Interviewer: The target is a PilZ domain-containing protein from Gammaproteobacteria: MALSMGGNSIINVSIPNKNILYASYMPFVTDGGLFVRTNKKHNLGDEVFLLIDLIDEEEKIPVTGKVVWISPVNQGSRVQGVGIQFSPADSAKAKEKVLKYLAGLLEGNTQPTFTM

The starting antibody Fv, numbered sequentially along each chain, is: VH: EVQLQQSGPELVQPGASVKISCKTSGYTAVRQYIHWVKQSHGKSLEWIGGILMDIGTTSYKQSFKDKATLTVDKSSSTAYMELNSLTSEDSAVYYCATGWFLYWGQGTLVTVSA VL: DILLTQSPAILSVSPGERVSFSCRASQSVKKWVHWFQQRINGSPRLLIEYADKLQSGIPSRFSGSGSGTDFTLTINSVESEDIADYYCQQLKNDIPTFGSGTKLEIK

Co-folded model of the target and the binder:
């Protein structure tokens, strides 16, 4: 079955707080990555453009990347989310924004997730 | 299909502890954050805290830090909440939720006999 | 904590009427508000995420609007199955809070 929802769409991502950022960030992916909750179909390797509305950032953060993980589904279930690897070109920018908020969590009794 | 199956109702005496379970299935996020929410009879919902299923990192509302302890068993995909030193004010339905509050358990009624 | 004030506590309307639920935050929460329905003996059900994004599977008669401090959930033609309590929730900070709820009654 060909997935006809081809590829270069903008994915709007809302991350309202540090706990959601913490749960979404994938430090173990090369160049870093972000889990995005979606029921839209994607293929592994699809190039995507993320527009991230992040916590207190006044401007949305544009990040290019590719789909490297898709939630497993049972028969009839919709896809629950995808893992997006940051492009090498945008990795440093994306990580800087992520660490800005996750480093601050040390005051909130959460373990830091700086190791990758 | 995503399910959060909670343990059954508890009737307990004041001063006791109770441990509520929340078993998740069908949710396939890279990381899963489990929220716990209290609903006293006839009252609104109150967030207690949350826990990451994979590494056990917790966050608590300040008023629950000495009341609730959140843990996980990753191998069984089960989160737990232990409530200690129970009083009648702890009588409530307790929910677990995941998927940024998209998926909820069925609730666990805790009744603390006065 | 960010306080969410829902008004009124009870809405009583006839089938087919348009109804709006109000939620006001004690400080700006941008668009970081969810809306939930809770039927009697049921768990909360997410209707609207991030102020105005209708969840998959929720009837199109539901809609949400607002940003900053003032948020509205609207049902444009109420049906009998909509009898429930309705809660708003803010997610701006790391401690989510819920409004006190509005009960919808249908005559």
């Amino acid at each position: 079955m060909a997935l006809s929802m081809g590829g270069n769409s903008i994915i709007n991502v809302s991350i309202p707080n540090k706990n959601i950022l913490y749960a979404s960030y994938m430090p173990f992916v090369t160049d870093g990555g972000l889990f995005v909750r979606t029921n839209k179909k994607h293929n592994l390797g699809d190039e995507v453009f993320l527009l991230i509305d992040l916590i207190d950032e006044e401007e949305k953060i544009p990040v290019t990347g590719k789909v490297v993980w898709i939630s497993p589904v049972n028969q009839g279930s919709r896809v629950q989310g995808v893992g997006i690897q940051f492009s090498p070109a945008d990795s440093a920018k994306a990580k800087e924004k992520v660490l800005k908020y996750l480093a601050g969590l040390l005051e909130g009794n959460t373990q830091p997730t700086f190791t990758m | 299909e995503v399910q959060l199956q909670q343990s059954g109702p508890e009737l307990v005496q004041p001063g006791a502890s109770v441990k509520i379970s929340c078993k998740t299935s069908g949710y396939t996020a890279v990381r899963q954050y489990i929220h716990w929410v209290k609903q006293s009879h006839g009252k609104s919902l109150e967030w207690i805290g949350g826990i990451l299923m994979d590494i056990g990192t917790t966050s608590y509302k300040q008023s629950f830090k000495d009341k609730a302890t959140l843990t996980v068993d990753k191998s069984s995909s089960t989160a737990y909440m232990e409530l200690n030193s129970l009083t009648s004010e702890d009588s409530a339905v307790y929910y677990c939720a995941t998927g940024w509050f998209l998926y909820w358990g069925q609730g666990t009624l805790v009744t603390v006999s006065a | 904590d960010i306080l969410l004030t829902q008004s009124p506590a009870i809405l009583s309307v006839s089938p087919g009427e348009r109804v709006s639920f109000s939620c006001r935050a004690s400080q700006s929460v941008k668009k970081w508000v969810h809306w939930f329905q809770q039927r009697i003996n049921g768990s909360p059900r997410l209707l609207i995420e991030y102020a105005d994004k209708l969840q998959s599977g929720i009837p199109s008669r539901f809609s949400g609007s607002g940003s900053g401090t003032d948020f509205t959930l609207t049902i444009n033609s109420v049906e009998s199955e909509d009898i429930a309590d309705y809660y708003c929730q803010q997610l701006k900070n790391d401690i989510p809070t819920f409004g006190s709820g509005t009960k919808l009654e249908i005559k």

Where do they meet?

Designer: VH covers the target's helix around Y22 and strand residues F35 and R37. VL meets the stretches S14 to N19 and D53 to D56. All structures and binding effects here come from computation, not measurement.

Interviewer: VL E49, in the framework, forms a salt bridge with target R37. How would E49Y change engagement?

Designer: It is predicted to weaken it greatly. No reliable pose emerges, probably because neutral tyrosine cannot balance the arginine's charge.

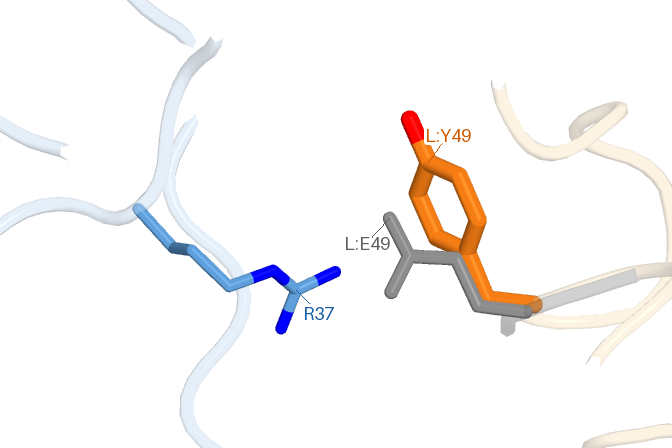
VL E49Y laid onto the parent's pose near R37, with the old side chain gray, the new one orange and the target blue. These views use one predicted model apiece and draw its polar contacts as dashes; the discussion ignores those that don't recur across predictions.

Interviewer: VH T58 makes no lasting contact, and VL W32 rests against target S14, P16 and D53. Does VH T58Q+VL W32F make a better binder?

Designer: Yes, by prediction, and it becomes the parent. Q58 stays unengaged, while F32 trades S14 for hydrophobic I55. Elsewhere, VH I55 reaches target Y22, and VH G99 and L102 reach R37. Neither change can take sole credit.

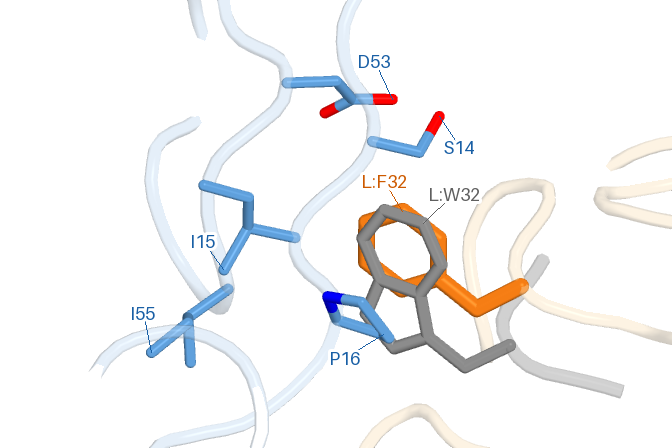
VL W32F beside target S14, P16, D53 and I55.

Interviewer: VH G99, in CDR-H3, now hydrogen-bonds to target R37 through its backbone. Does G99N damage the interface?

Designer: No, predicted binding benefits, so it carries forward. N99 only grazes target I20 and A23, but the pose shifts. Bonds to Q80 disappear, while VH R31, Y33 and D54 gain hydrogen bonds to target Y25, N19 and Y22, respectively. The benefit may come from that repositioning.

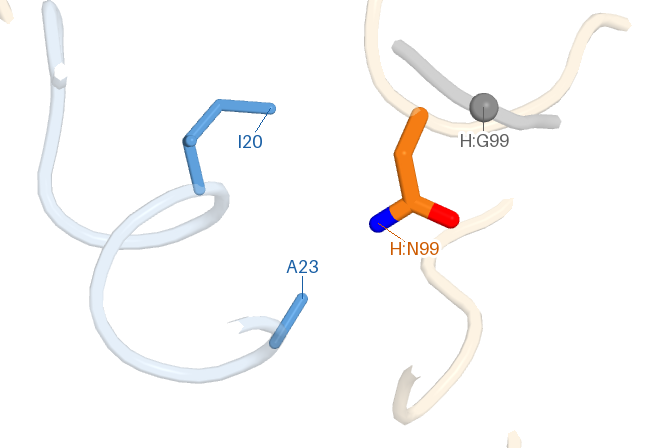
VH G99N near target I20 and A23.

Interviewer: VL K30, in CDR-L1, pairs with target D53 and bonds to the backbone of I55 and E57. Would K30M bind more strongly?

Designer: No, predicted binding weakens sharply. M30 holds no contact, the pose moves, and VL F32 loses D53 and I55. This acidic patch probably needs the charged amine that methionine lacks.

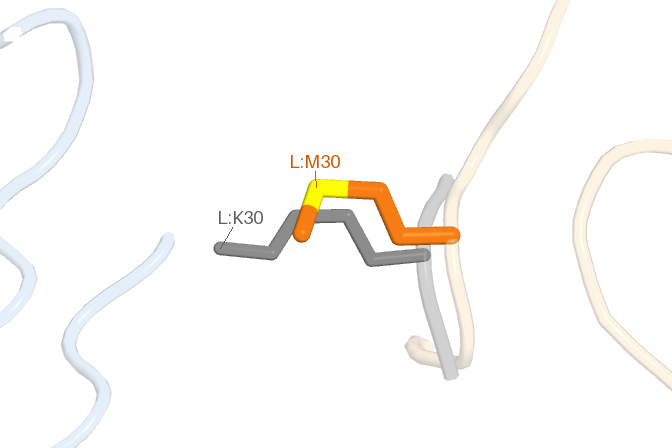
VL K30M, with the parent laid onto the new pose and no target residue near enough to draw.

Interviewer: VH Y27, in CDR-H1, lies against target W69 and P72. What does Y27V do to engagement?

Designer: The prediction is essentially unchanged, and the parent stays. Valine merely brushes R78, suggesting the ring's packing contributes little.

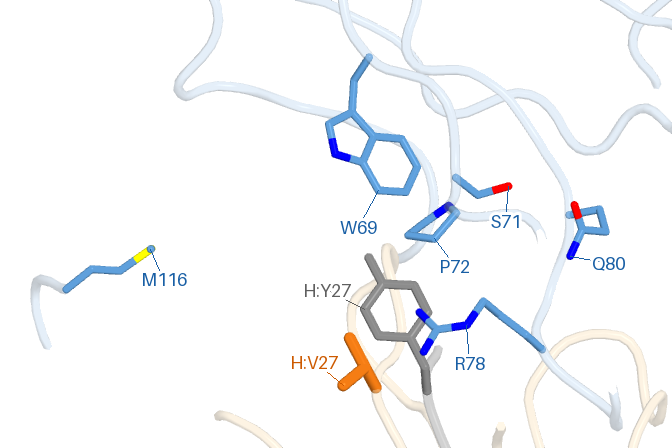
VH Y27V near target W69, P72 and R78.

Interviewer: VH R31 bonds to the backbone of target Y22 and Y25. VL Y50 bonds to S14's backbone and covers S14 and P16. Is VH R31N+VL Y50V an improvement?

Designer: No, it is predicted to be much worse. Both shorter side chains lose their hydrogen bonds and hardly reach the target. Either loss could be responsible.

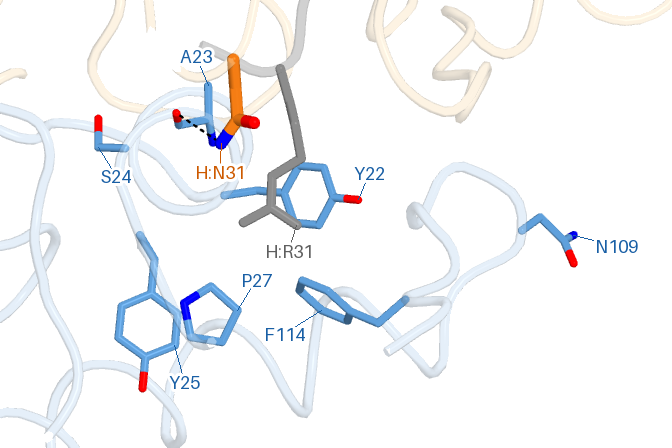
VH R31N near target Y22, A23 and Y25.

Interviewer: VH L52, in CDR-H2, contacts target Y22. Does L52F harm the interface?

Designer: No, modelled binding improves, making this the new parent. F52 spans target N19, Y22 and L105. The broader ring probably fills this surface better, outweighing VH Y33's lost hydrogen bond to N19.

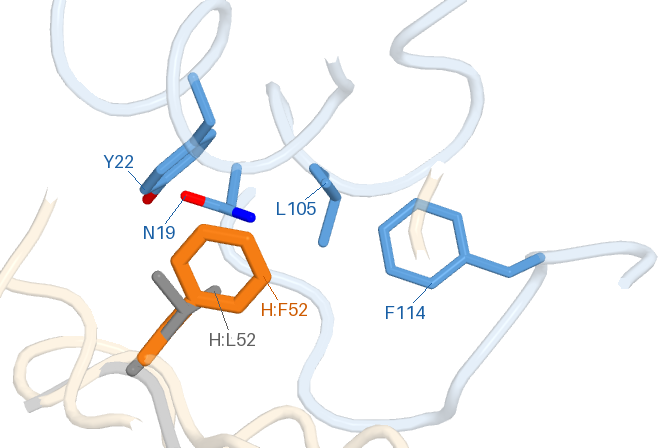
VH L52F among target N19, Y22 and L105.

Interviewer: VL F32 touches target S14, P16, D53 and I55. Would going back with F32W strengthen binding?

Designer: No, predicted binding stays about level, so F32 remains. Tryptophan keeps those contacts and bonds to S14, while VL K92 loses its salt bridge to target D56. Either ring seems to fit, so the earlier paired gain cannot simply be assigned to phenylalanine.

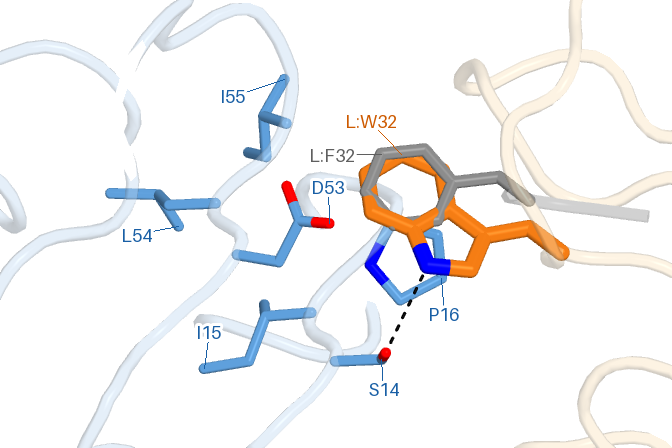
VL F32W beside target S14, P16, D53 and I55.

Interviewer: VH F52 sits on target N19, Y22 and L105. How does F52I affect engagement?

Designer: It weakens in the model. Isoleucine keeps Y22 and L105 but misses N19. With leucine also trailing, a flat ring seems to suit this spot better than a branched chain.

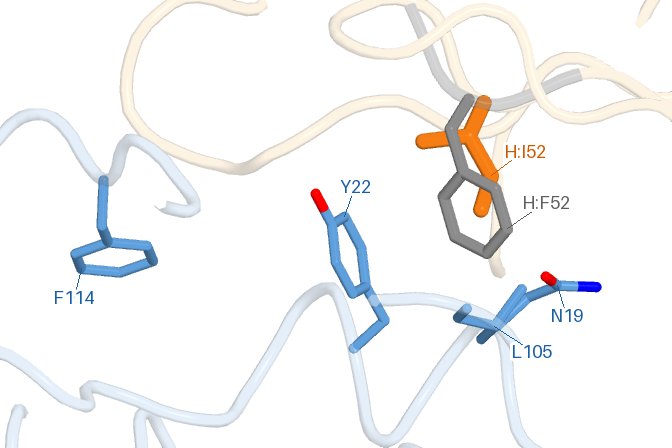
VH F52I among target N19, Y22 and L105.

Interviewer: VH R31 still bonds to the backbone of target Y22 and Y25. Does R31I make a better binder?

Designer: No, it is predicted to be much the same, and isn't kept. I31 has no stable contact, so those bonds look dispensable. That points toward VL Y50V in the earlier paired loss, although VH N31 itself is untested alone.

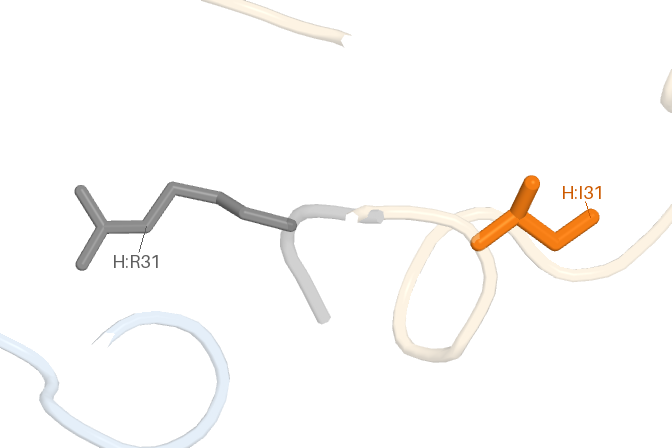
VH R31I, with the parent laid onto the new pose and no target residue near enough to draw.

Interviewer: VH F52 covers target N19, Y22 and L105, and VL Y50, in CDR-L2, holds S14 and P16. Does VH F52H+VL Y50R damage the interface?

Designer: Yes, predicted binding suffers badly. H52 bonds to N19 but loses L105, and R50 puts a positive charge near target R37. Repulsion is plausible, though lost packing at either position could contribute.

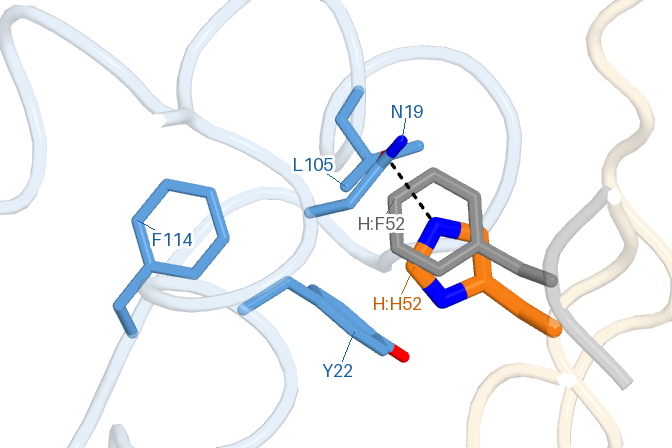
VH F52H among target N19, Y22 and L105.

Interviewer: Would VH R31A, removing the arginine that reaches target Y22 and Y25, strengthen binding?

Designer: No, expected binding barely moves, and the parent stands. Alanine still touches Y22, and the arginine's hydrogen bonds again appear optional.

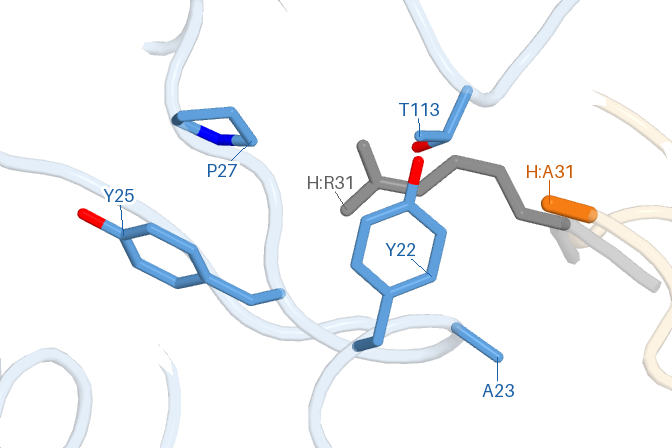
VH R31A near target Y22, A23 and Y25.

Interviewer: VH Y103, in CDR-H3, skims target R78 and V79. How would Y103W alter engagement?

Designer: Hardly at all in the prediction, so Y103 stays. The larger ring settles against both residues, but extra contact with this loop apparently adds little.

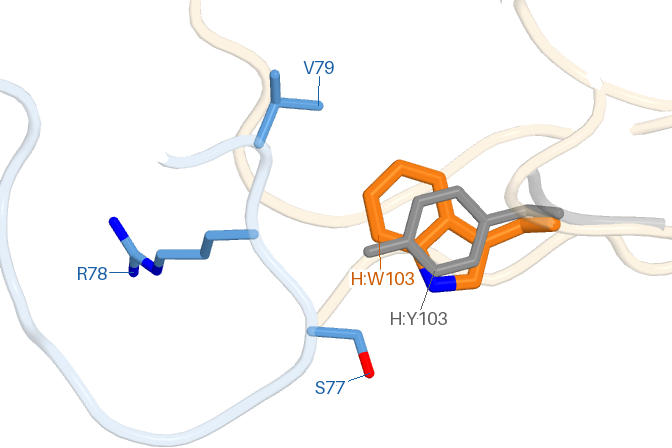
VH Y103W near target S77, R78 and V79.

Interviewer: VH A29 rests on target F35 and W69, and VH T57 on L105. Is A29P+T57H a better binder?

Designer: No, it is computed to be about equal, leaving the parent in place. Both keep their contacts, and proline adds V79. That preserved packing may explain the tolerance.

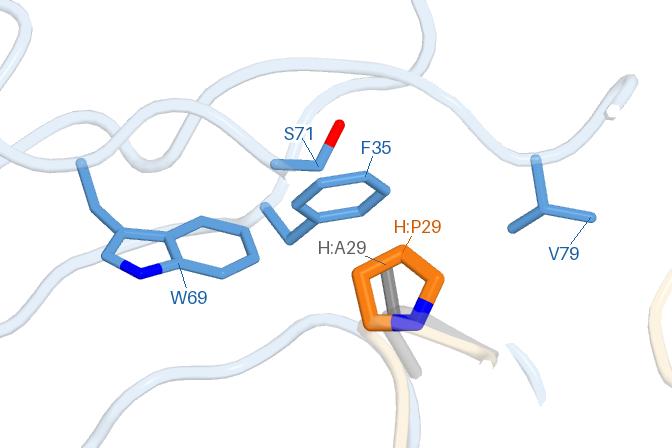
VH A29P beside target F35, W69 and V79.

Interviewer: VH Y33 leans on target N19. VL D94, in CDR-L3, holds K18 by a salt bridge and a bond to its backbone. Does VH Y33E+VL D94Q hurt?

Designer: Yes, modelled binding suffers. E33 keeps N19 and adds a hydrogen bond, while Q94 scarcely meets K18. The lost charge pair is a likely cause, but the changes aren't separated.

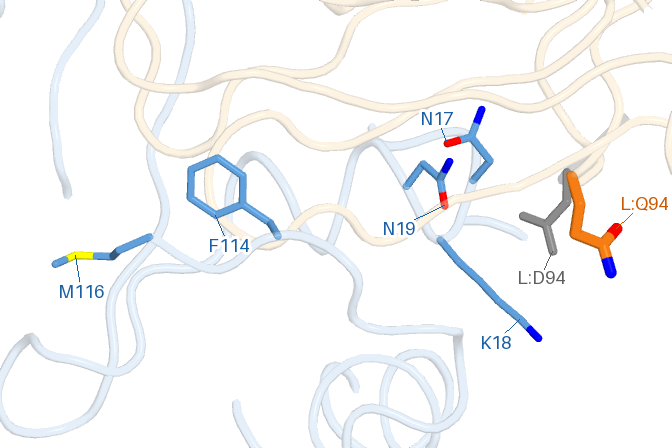
VL D94Q near target N17, K18 and N19.

Interviewer: VH F52 contacts target N19, Y22 and L105, and VH W100, in CDR-H3, spans I20, R37 and V79. Would F52Y+W100L bind more strongly?

Designer: No, it is expected to weaken instead. Y52 retains its contacts, but L100 keeps only I20 and the pose shifts. I suspect the loss of tryptophan's broad face, though the added hydroxyl could also matter.

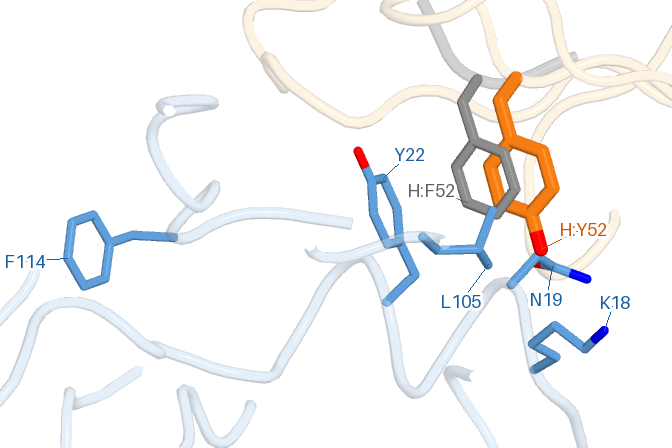
VH F52Y among target N19, Y22 and L105.

Interviewer: Which design comes out best?

Designer: The one carrying VH L52F+T58Q+G99N and VL W32F. It is predicted to bind far better than the start, with a confidently modelled interface: VH: EVQLQQSGPELVQPGASVKISCKTSGYTAVRQYIHWVKQSHGKSLEWIGGIFMDIGTQSYKQSFKDKATLTVDKSSSTAYMELNSLTSEDSAVYYCATNWFLYWGQGTLVTVSA VL: DILLTQSPAILSVSPGERVSFSCRASQSVKKFVHWFQQRINGSPRLLIEYADKLQSGIPSRFSGSGSGTDFTLTINSVESEDIADYYCQQLKNDIPTFGSGTKLEIK

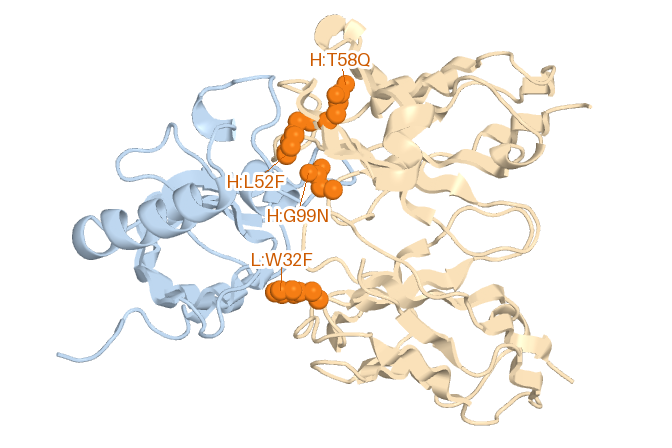
The final complex, with the target pale blue, the binder pale orange and side chains differing from the start as orange spheres.

Interviewer: What does this target want from a binder?

Designer: The predictions most clearly favor complementary charges: VL E49 against target R37, and VL K30 against D53. They also favor phenylalanine at VH 52 over target N19, Y22 and L105, and asparagine over glycine at VH 99. Either phenylalanine or tryptophan serves at VL 32.

Paired changes suggest, less firmly, keeping VL Y50 on target S14 and P16, VL D94 against K18, and VH W100 across I20, R37 and V79. VH 27, 29, 31, 57 and 103 show some latitude. The predictions argue against neutralizing the charge pairs, shrinking the rings at VH 52, VH 100 or VL 50, and placing positive charge beside target R37.